# Designing a minibinder against a PDEase domain-containing protein

The target is a PDEase domain-containing protein from Peronosporaceae, possibly just one domain of it.

Target sequence: MSVHSQVRNLITDMVLATDNSVHSAYLGKLENLVLRATEEGWKVDPDDDRLVLQMALHAADVSNPTKSLRTYLIWAERIKQEFYQQGDKERELMLPVSVGYDREQPIPLEKMQAGFIIGIVRPLFLSLSLLPTARLGHCMAQLDANLTHWQNEINRNQSPSPPKSAASANEAASVIAVEST

Starting binder: GFLDFLKDAAKKEVKDEFDLDDDEFDDKEDQVDDIVDFLGTYMSRIYDFIKDDIDDDDDDDDDDDEEEELKELLAEVFLFPVLFVFEMFVPD

In silico complex, binder last:
Amino acid sequence: MSVHSQVRNLITDMVLATDNSVHSAYLGKLENLVLRATEEGWKVDPDDDRLVLQMALHAADVSNPTKSLRTYLIWAERIKQEFYQQGDKERELMLPVSVGYDREQPIPLEKMQAGFIIGIVRPLFLSLSLLPTARLGHCMAQLDANLTHWQNEINRNQSPSPPKSAASANEAASVIAVEST
Amino acid sequence: GFLDFLKDAAKKEVKDEFDLDDDEFDDKEDQVDDIVDFLGTYMSRIYDFIKDDIDDDDDDDDDDDEEEELKELLAEVFLFPVLFVFEMFVPD
Repeated sequence: MSVHSQVRNLITDMVLATDNSVHSAYLGKLENLVLRATEEGWKVDPDDDRLVLQMALHAADVSNPTKSLRTYLIWAERIKQEFYQQGDKERELMLPVSVGYDREQPIPLEKMQAGFIIGIVRPLFLSLSLLPTARLGHCMAQLDANLTHWQNEINRNQSPSPPKSAASANEAASVIAVEST
Repeated sequence: GFLDFLKDAAKKEVKDEFDLDDDEFDDKEDQVDDIVDFLGTYMSRIYDFIKDDIDDDDDDDDDDDEEEELKELLAEVFLFPVLFVFEMFVPD
């Protein structure tokens, strides 16, 4: 395989790994890698090395919840308004309005963001933080503080909107990841 | 080595992409070094793996040129996640 072809494959693999539809599969691979490295030490394996680069890029793409609360809230509100604008267009076109996109049947922002952190962001950053030299301690601390903020908001508001499933968290994560950078 | 090459490339690119003057870059240089120490370890192993495929063309005087091309191509790929990860550490 040519040098250009191998480099093109690496680029393609990294970009495709940022798609939230493959997040669970790739996170599982990363978690297994961390376990093997913790138990046996790091083995040289280009598939494992590529996976770390893929998941680091993915983590940066979904890193808004690791920022200061002030910056994160600006992004979270912007994403919510984009969801509602998309739902408005679906309604105008007589399409079914996607769950979470309907301003008339809103999922509270605090529930959506807490689900995104618990289901997607925190497991990813935790696994990366266990790799040698990753130095994500400040990110993890801020992420946990931001999660506590949302959990306090959930308790204060006691909305009847039920947290349904990992599918809802994955849908929110997919849209939020598109807005990164 | 290749890791040093990646560090030089990353520092230049971060300074240029975020329009940092010398003082601003000095404040951030340790963060760039940390990111490259982390990600560059894995990219260096990928480089070594691909470089071993180049050696399959025994007795070719062009091995040095192809190796240098590989370095440049991988550095360009490497800068993409470096810039994204650097933004994670940039204070608001």

Every structure and effect on binding described here comes from computation rather than experiment.

## The two contact helices

Problem: Binder Pro81, in helix 3, rests against target Met14. What does the edit P81Y do?

Solution: It is predicted to weaken binding. Tyrosine additionally reaches target Leu53 and Leu57, but nearby packing is lost, suggesting that the ring crowds its neighbors. The starting binder remains the parent sequence, the design each step builds on.

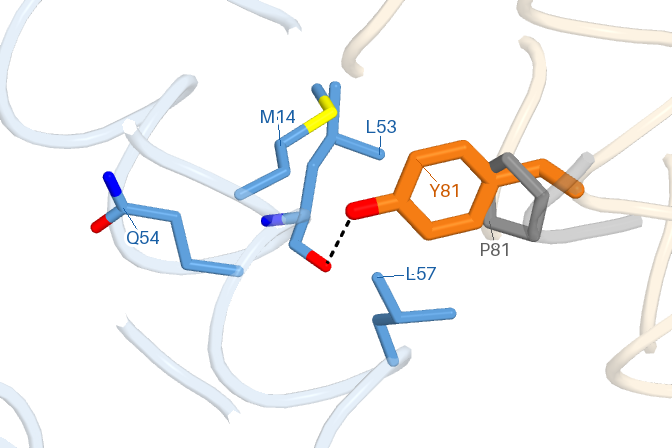
P81Y, with the old side chain gray, the new one orange, and target Met14, Leu53 and Leu57 blue. In every panel, a dashed line is a polar contact in that particular model; a bond that most other predictions lack is treated as absent in the text.

Problem: In binder helix 2, Asp37 grazes target Thr133, while Arg45 touches target Trp42 and forms a salt bridge with Asp49. How does D37E/R45N fare?

Solution: Predicted affinity is higher, and both edits are kept. Asn45 hydrogen-bonds to target Asp49 and touches Val44, while Glu37 lies near target Arg135. Either edit could be responsible.

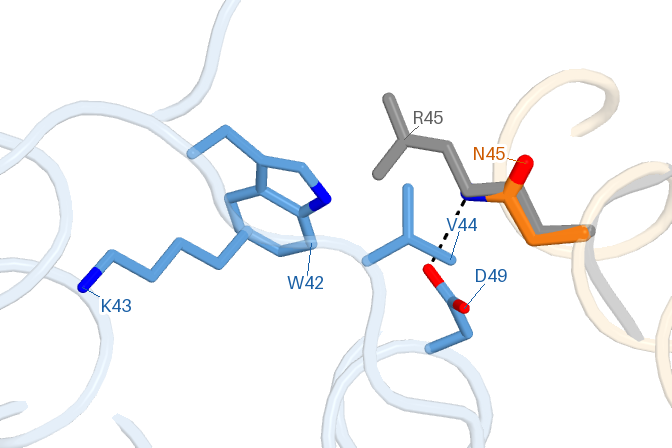
R45N beside target Trp42, Val44 and Asp49.

Problem: Binder Phe38 lies against target Leu131, Thr133 and Ala134. What follows from F38N?

Solution: This step scores below the parent sequence. Asparagine hydrogen-bonds to target Thr133, which apparently cannot replace the ring's broader nonpolar contact.

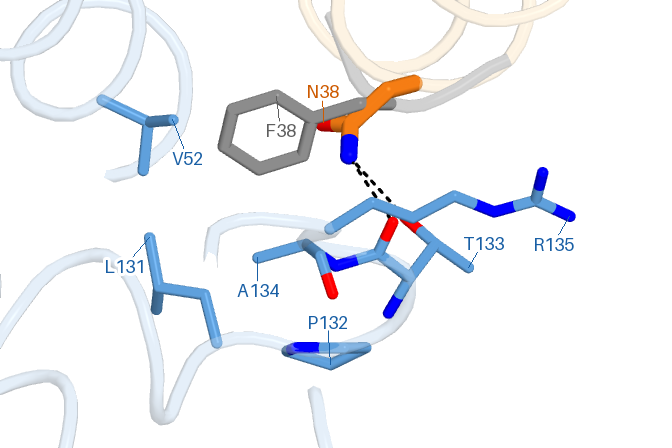
F38N at the target loop from Leu131 to Arg135.

Problem: Binder Ile46 touches target Leu10, Asp49 and Arg50, and binder Phe49 covers target Pro46. What happens with I46H/F49V?

Solution: The design is expected to be a much weaker binder. Val49 still meets target Pro46, but His46 keeps only target Leu10. A polar ring may fit poorly here, though neither edit is tested alone.

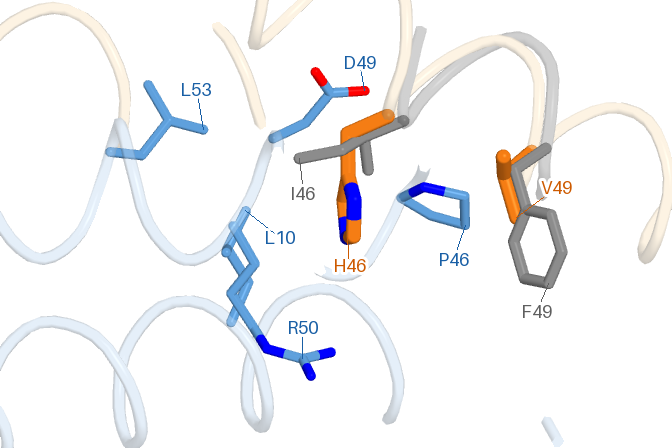
I46H/F49V near target Leu10, Pro46, Asp49 and Arg50.

Problem: Binder Met88 nestles among target Ala60, Ser63 and Phe125. How does M88Y compare?

Solution: It is predicted to bind more weakly. Tyrosine keeps a backbone hydrogen bond to target Lys67 and leans on that residue, leaving the pocket that flexible methionine seems to fit.

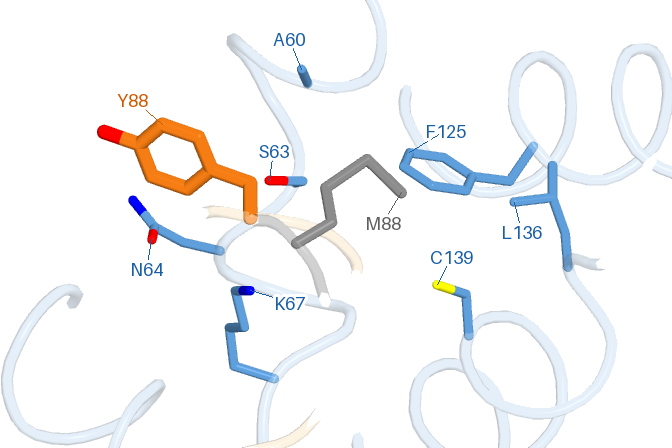
M88Y among target Ala60, Ser63, Lys67 and Phe125.

## The edges of the interface

Problem: Binder Phe49, Glu69 and Leu70 contact target Pro46, His4 and Val3, respectively. What does F49I/E69T/L70V do?

Solution: Predicted affinity is far lower. Each smaller residue keeps its partner, but the hydrogen bond to target His4 disappears. That may contribute, although the edits cannot be separated.

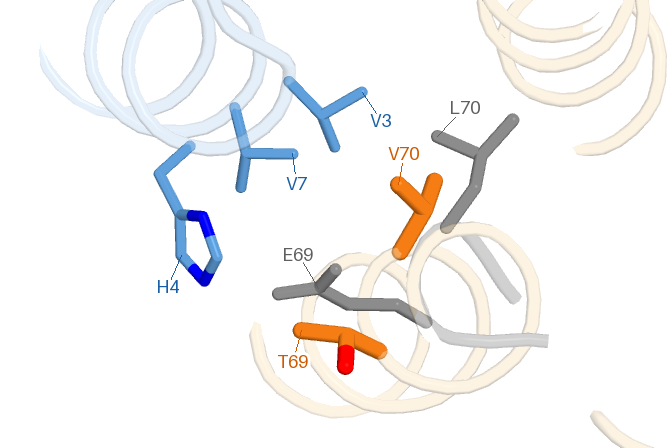
E69T/L70V beside target Val3, His4 and Val7.

Problem: Binder Phe49 still sits on target Pro46. What about F49H alone?

Solution: It scores above the parent sequence and is carried forward. Histidine keeps the same contact, and binder Leu39 now reaches target Ala56. The contacts offer no clear explanation.

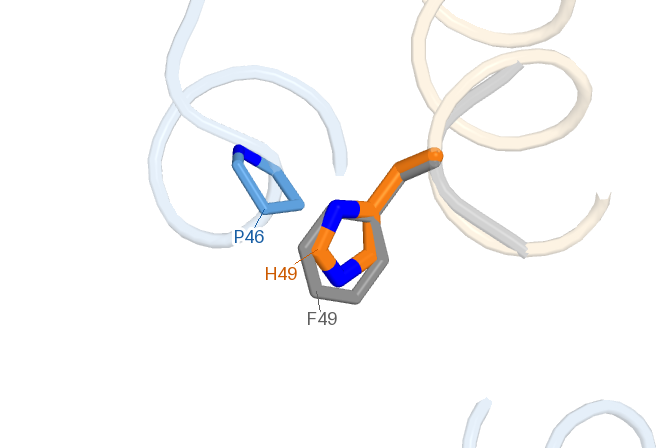
F49H next to target Pro46.

Problem: Binder Leu70 touches target Val3, and binder Met88 touches target Ala60, Ser63 and Phe125. How does L70V/M88D fare?

Solution: The pair is predicted to weaken binding. The binder shifts, with Val70 meeting target Val7 and Asp88 hydrogen-bonding to target Ser68. A charge probably suits methionine's largely nonpolar pocket poorly, but L70V may also matter.

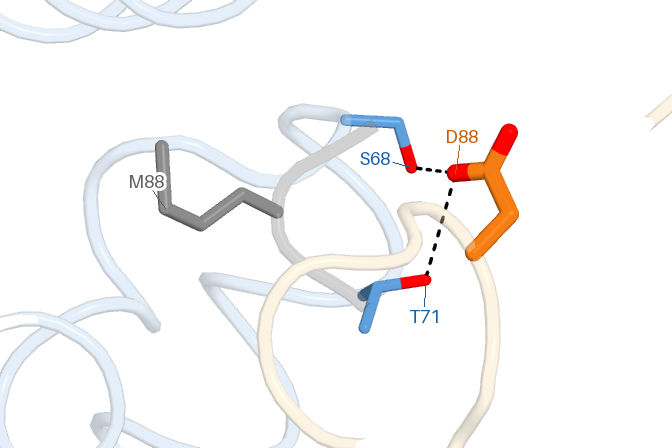
M88D near target Ser68 and Thr71, with the old binder laid onto the new pose.

Problem: Binder Asp26 has no stable target contact, Asp53 brushes target Gln6, and binder Phe89 touches target Cys139. What comes of D26E/D53Q/F89Y?

Solution: This design is predicted to bind more tightly and becomes the parent sequence. Gln53 hydrogen-bonds to target Gln6, while Tyr89 bonds to the backbone of target Ala134 and rests on Leu136. Either new hydrogen bond could help.

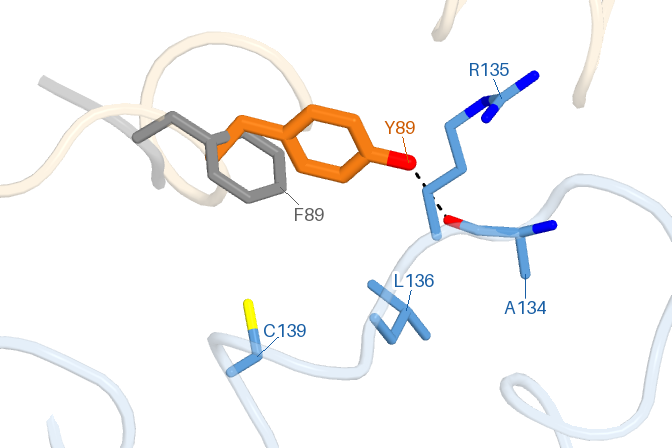
F89Y beside target Ala134, Leu136 and Cys139.

## The nonpolar center and its surroundings

Problem: Binder Glu69 hydrogen-bonds to target His4, binder Phe84 touches target Leu57 and Ala60, and binder Met88 occupies its pocket. What does E69D/F84L/M88F change?

Solution: Predicted affinity is about the same, so the parent sequence stays. The shorter Asp69 and Leu84 hardly reach their partners, whereas Phe88 fills the pocket and adds target Cys139. Gains and losses may cancel.

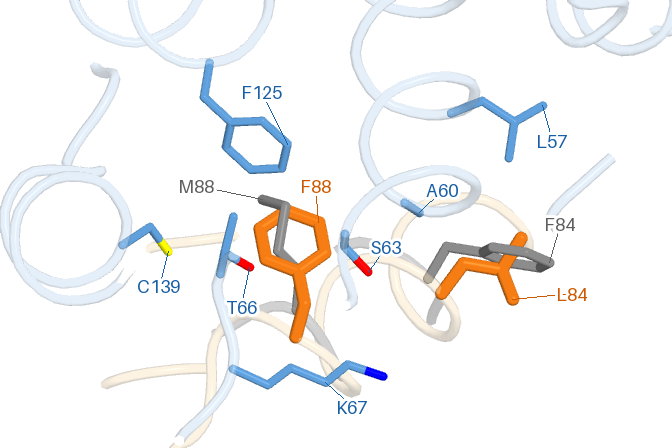
F84L/M88F among target Leu57, Ala60, Phe125 and Cys139.

Problem: Binder Pro81 contacts only target Met14. What is the effect of P81L?

Solution: It is predicted to strengthen binding and is kept. Leucine spans target Met14, Leu53 and Leu57. Tyrosine reaches these too, so leucine's advantage probably lies in its smaller, wholly nonpolar shape.

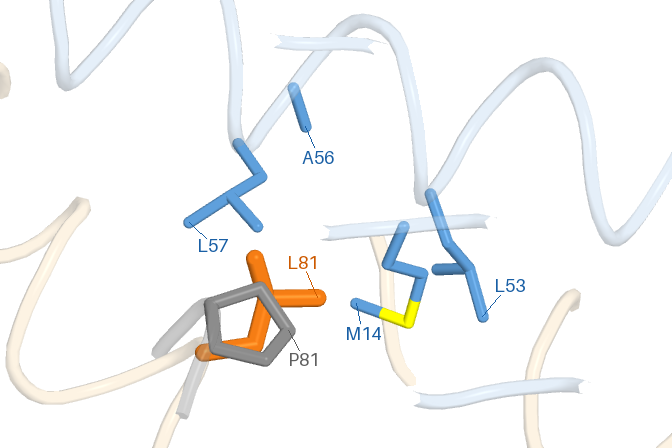
P81L against target Met14, Leu53 and Leu57.

Problem: Binder Phe38 touches target Val52, Leu131, Thr133 and Ala134; binder Tyr42 touches target Trp42, Asp49, Val52 and Leu53; binder Asp92 hydrogen-bonds to target Ser68 and Thr71. How does F38Y/Y42L/D92I fare?

Solution: It scores far below the parent sequence. Tyr38 loses target Thr133 and Ala134, Leu42 loses target Trp42, and Ile92 makes none of aspartate's hydrogen bonds. The cost may be shared.

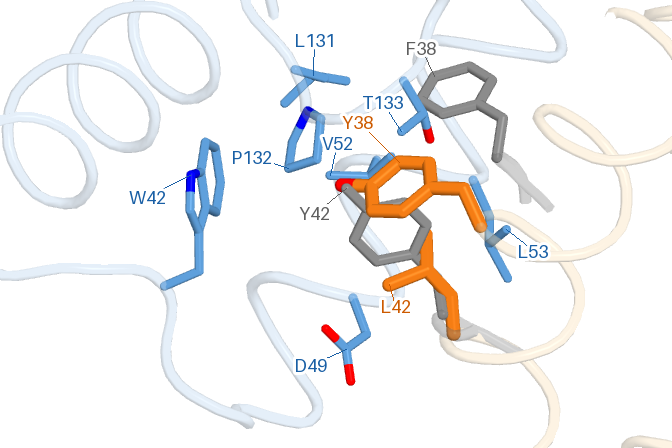
F38Y/Y42L near target Trp42, Val52, Leu131 and Pro132.

Problem: Binder His49 touches target Pro46, and binder Gln53 bonds to target Gln6. What if H49F/Q53D restores the original residues?

Solution: Predicted binding is essentially unchanged, and the parent sequence stays. Phe49 keeps the proline contact, while Asp53 loses the hydrogen bond. This tempers the earlier result for F49H and hints that F89Y mattered more than D53Q.

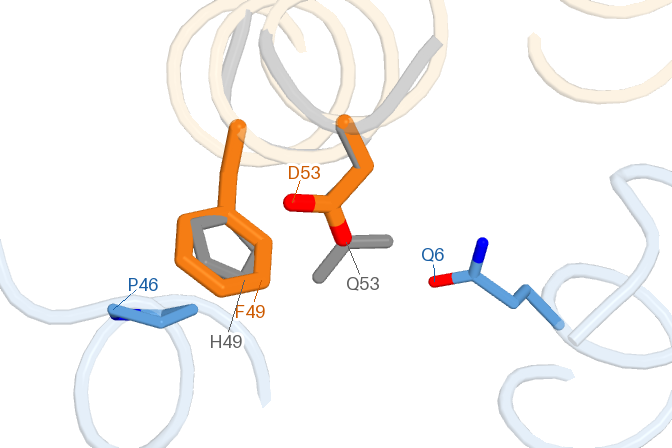
H49F/Q53D beside target Pro46 and Gln6.

Problem: Binder Leu81 lies across target Met14, Leu53 and Leu57. What does L81K do?

Solution: The design is predicted to bind much more weakly. Lysine retains only target Met14, and its charge is probably costly to bury in this oily patch.

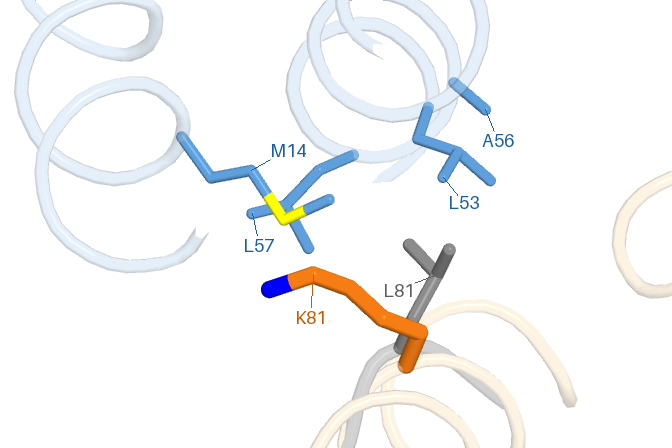
L81K near target Met14, Leu53 and Leu57.

Problem: Binder Tyr42 reaches target Trp42, and binder Asp92 bonds to target Ser68 and Thr71. What happens with Y42L/D92L?

Solution: Predicted affinity is lower. Leu42 again misses the tryptophan, and Leu92 holds target Ser68 only through its own backbone. Either loss could explain the decline.

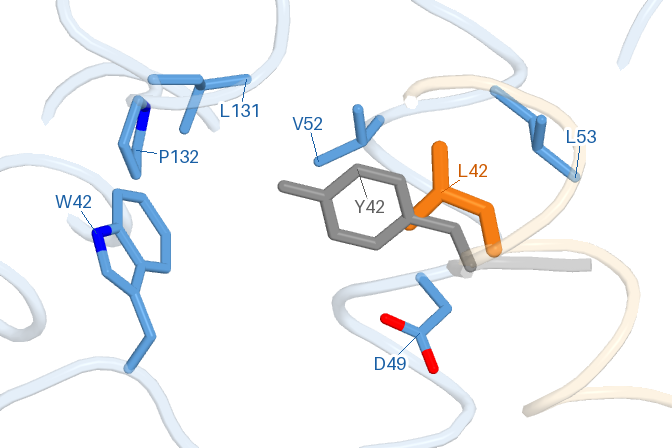
Y42L among target Trp42, Asp49, Val52 and Leu53.

Problem: Binder Phe38 bridges target Val52 and the loop around Thr133. How does F38L compare?

Solution: A weaker binder is expected. Leucine keeps only target Ala134, suggesting that this site needs the ring's reach as well as nonpolar character.

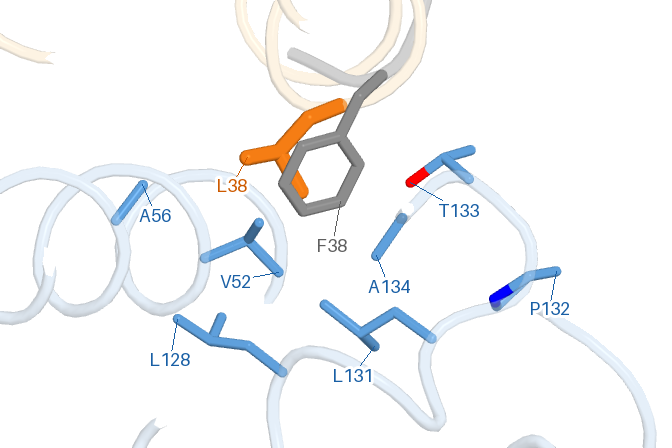
F38L near target Val52, Leu131, Thr133 and Ala134.

Problem: Binder Leu39 sits against target Leu53 and Ala56. What follows from L39Q?

Solution: This step is predicted to weaken binding. Glutamine only skims both residues, whose side chains offer its amide no hydrogen-bond partner, a likely reason for the drop.

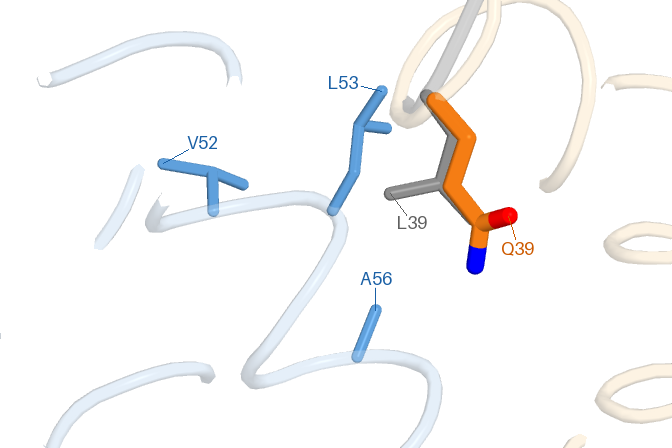
L39Q beside target Val52, Leu53 and Ala56.

## The whole interface

The best design carries D26E/D37E/R45N/F49H/D53Q/P81L/F89Y. It is predicted to bind far more tightly than the starting binder, with a confidently modelled interface.

Final binder: GFLDFLKDAAKKEVKDEFDLDDDEFEDKEDQVDDIVEFLGTYMSNIYDHIKDQIDDDDDDDDDDDEEEELKELLAEVFLFLVLFVFEMYVPD

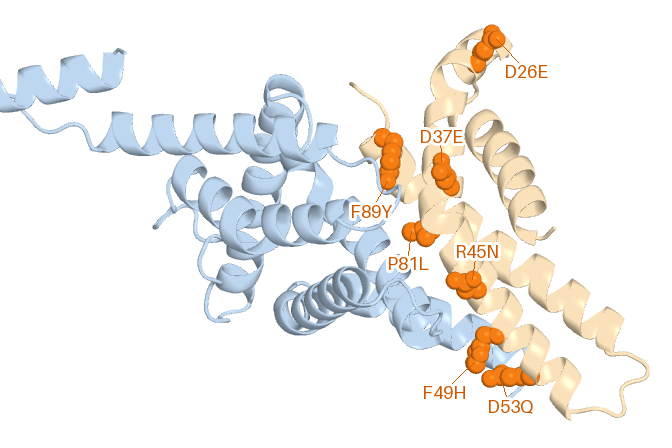
The final complex, with the target pale blue, the binder pale orange and the changed side chains as orange spheres.

The predictions favor a closely fitted nonpolar center. Single edits support binder Phe38 against target Val52 and the Thr133 loop, Leu39 and Leu81 around target Leu53, and Met88 by target Ala60 and Phe125. Phenylalanine may also be tolerated at binder position 88.

Combined edits give less certain support for keeping binder Tyr42 and Ile46, and for polar partners around the rim: Glu37 for target Arg135, Asn45 for target Asp49, Glu69 for target His4, Tyr89 for the backbone of target Ala134, and Asp92 for target Ser68 and Thr71.

In the binder, the predictions disfavor polar residues at 38 and 39, shrinking the ring at 38, tyrosine at 81 or 88, and charge in the nonpolar sites, above all lysine at 81.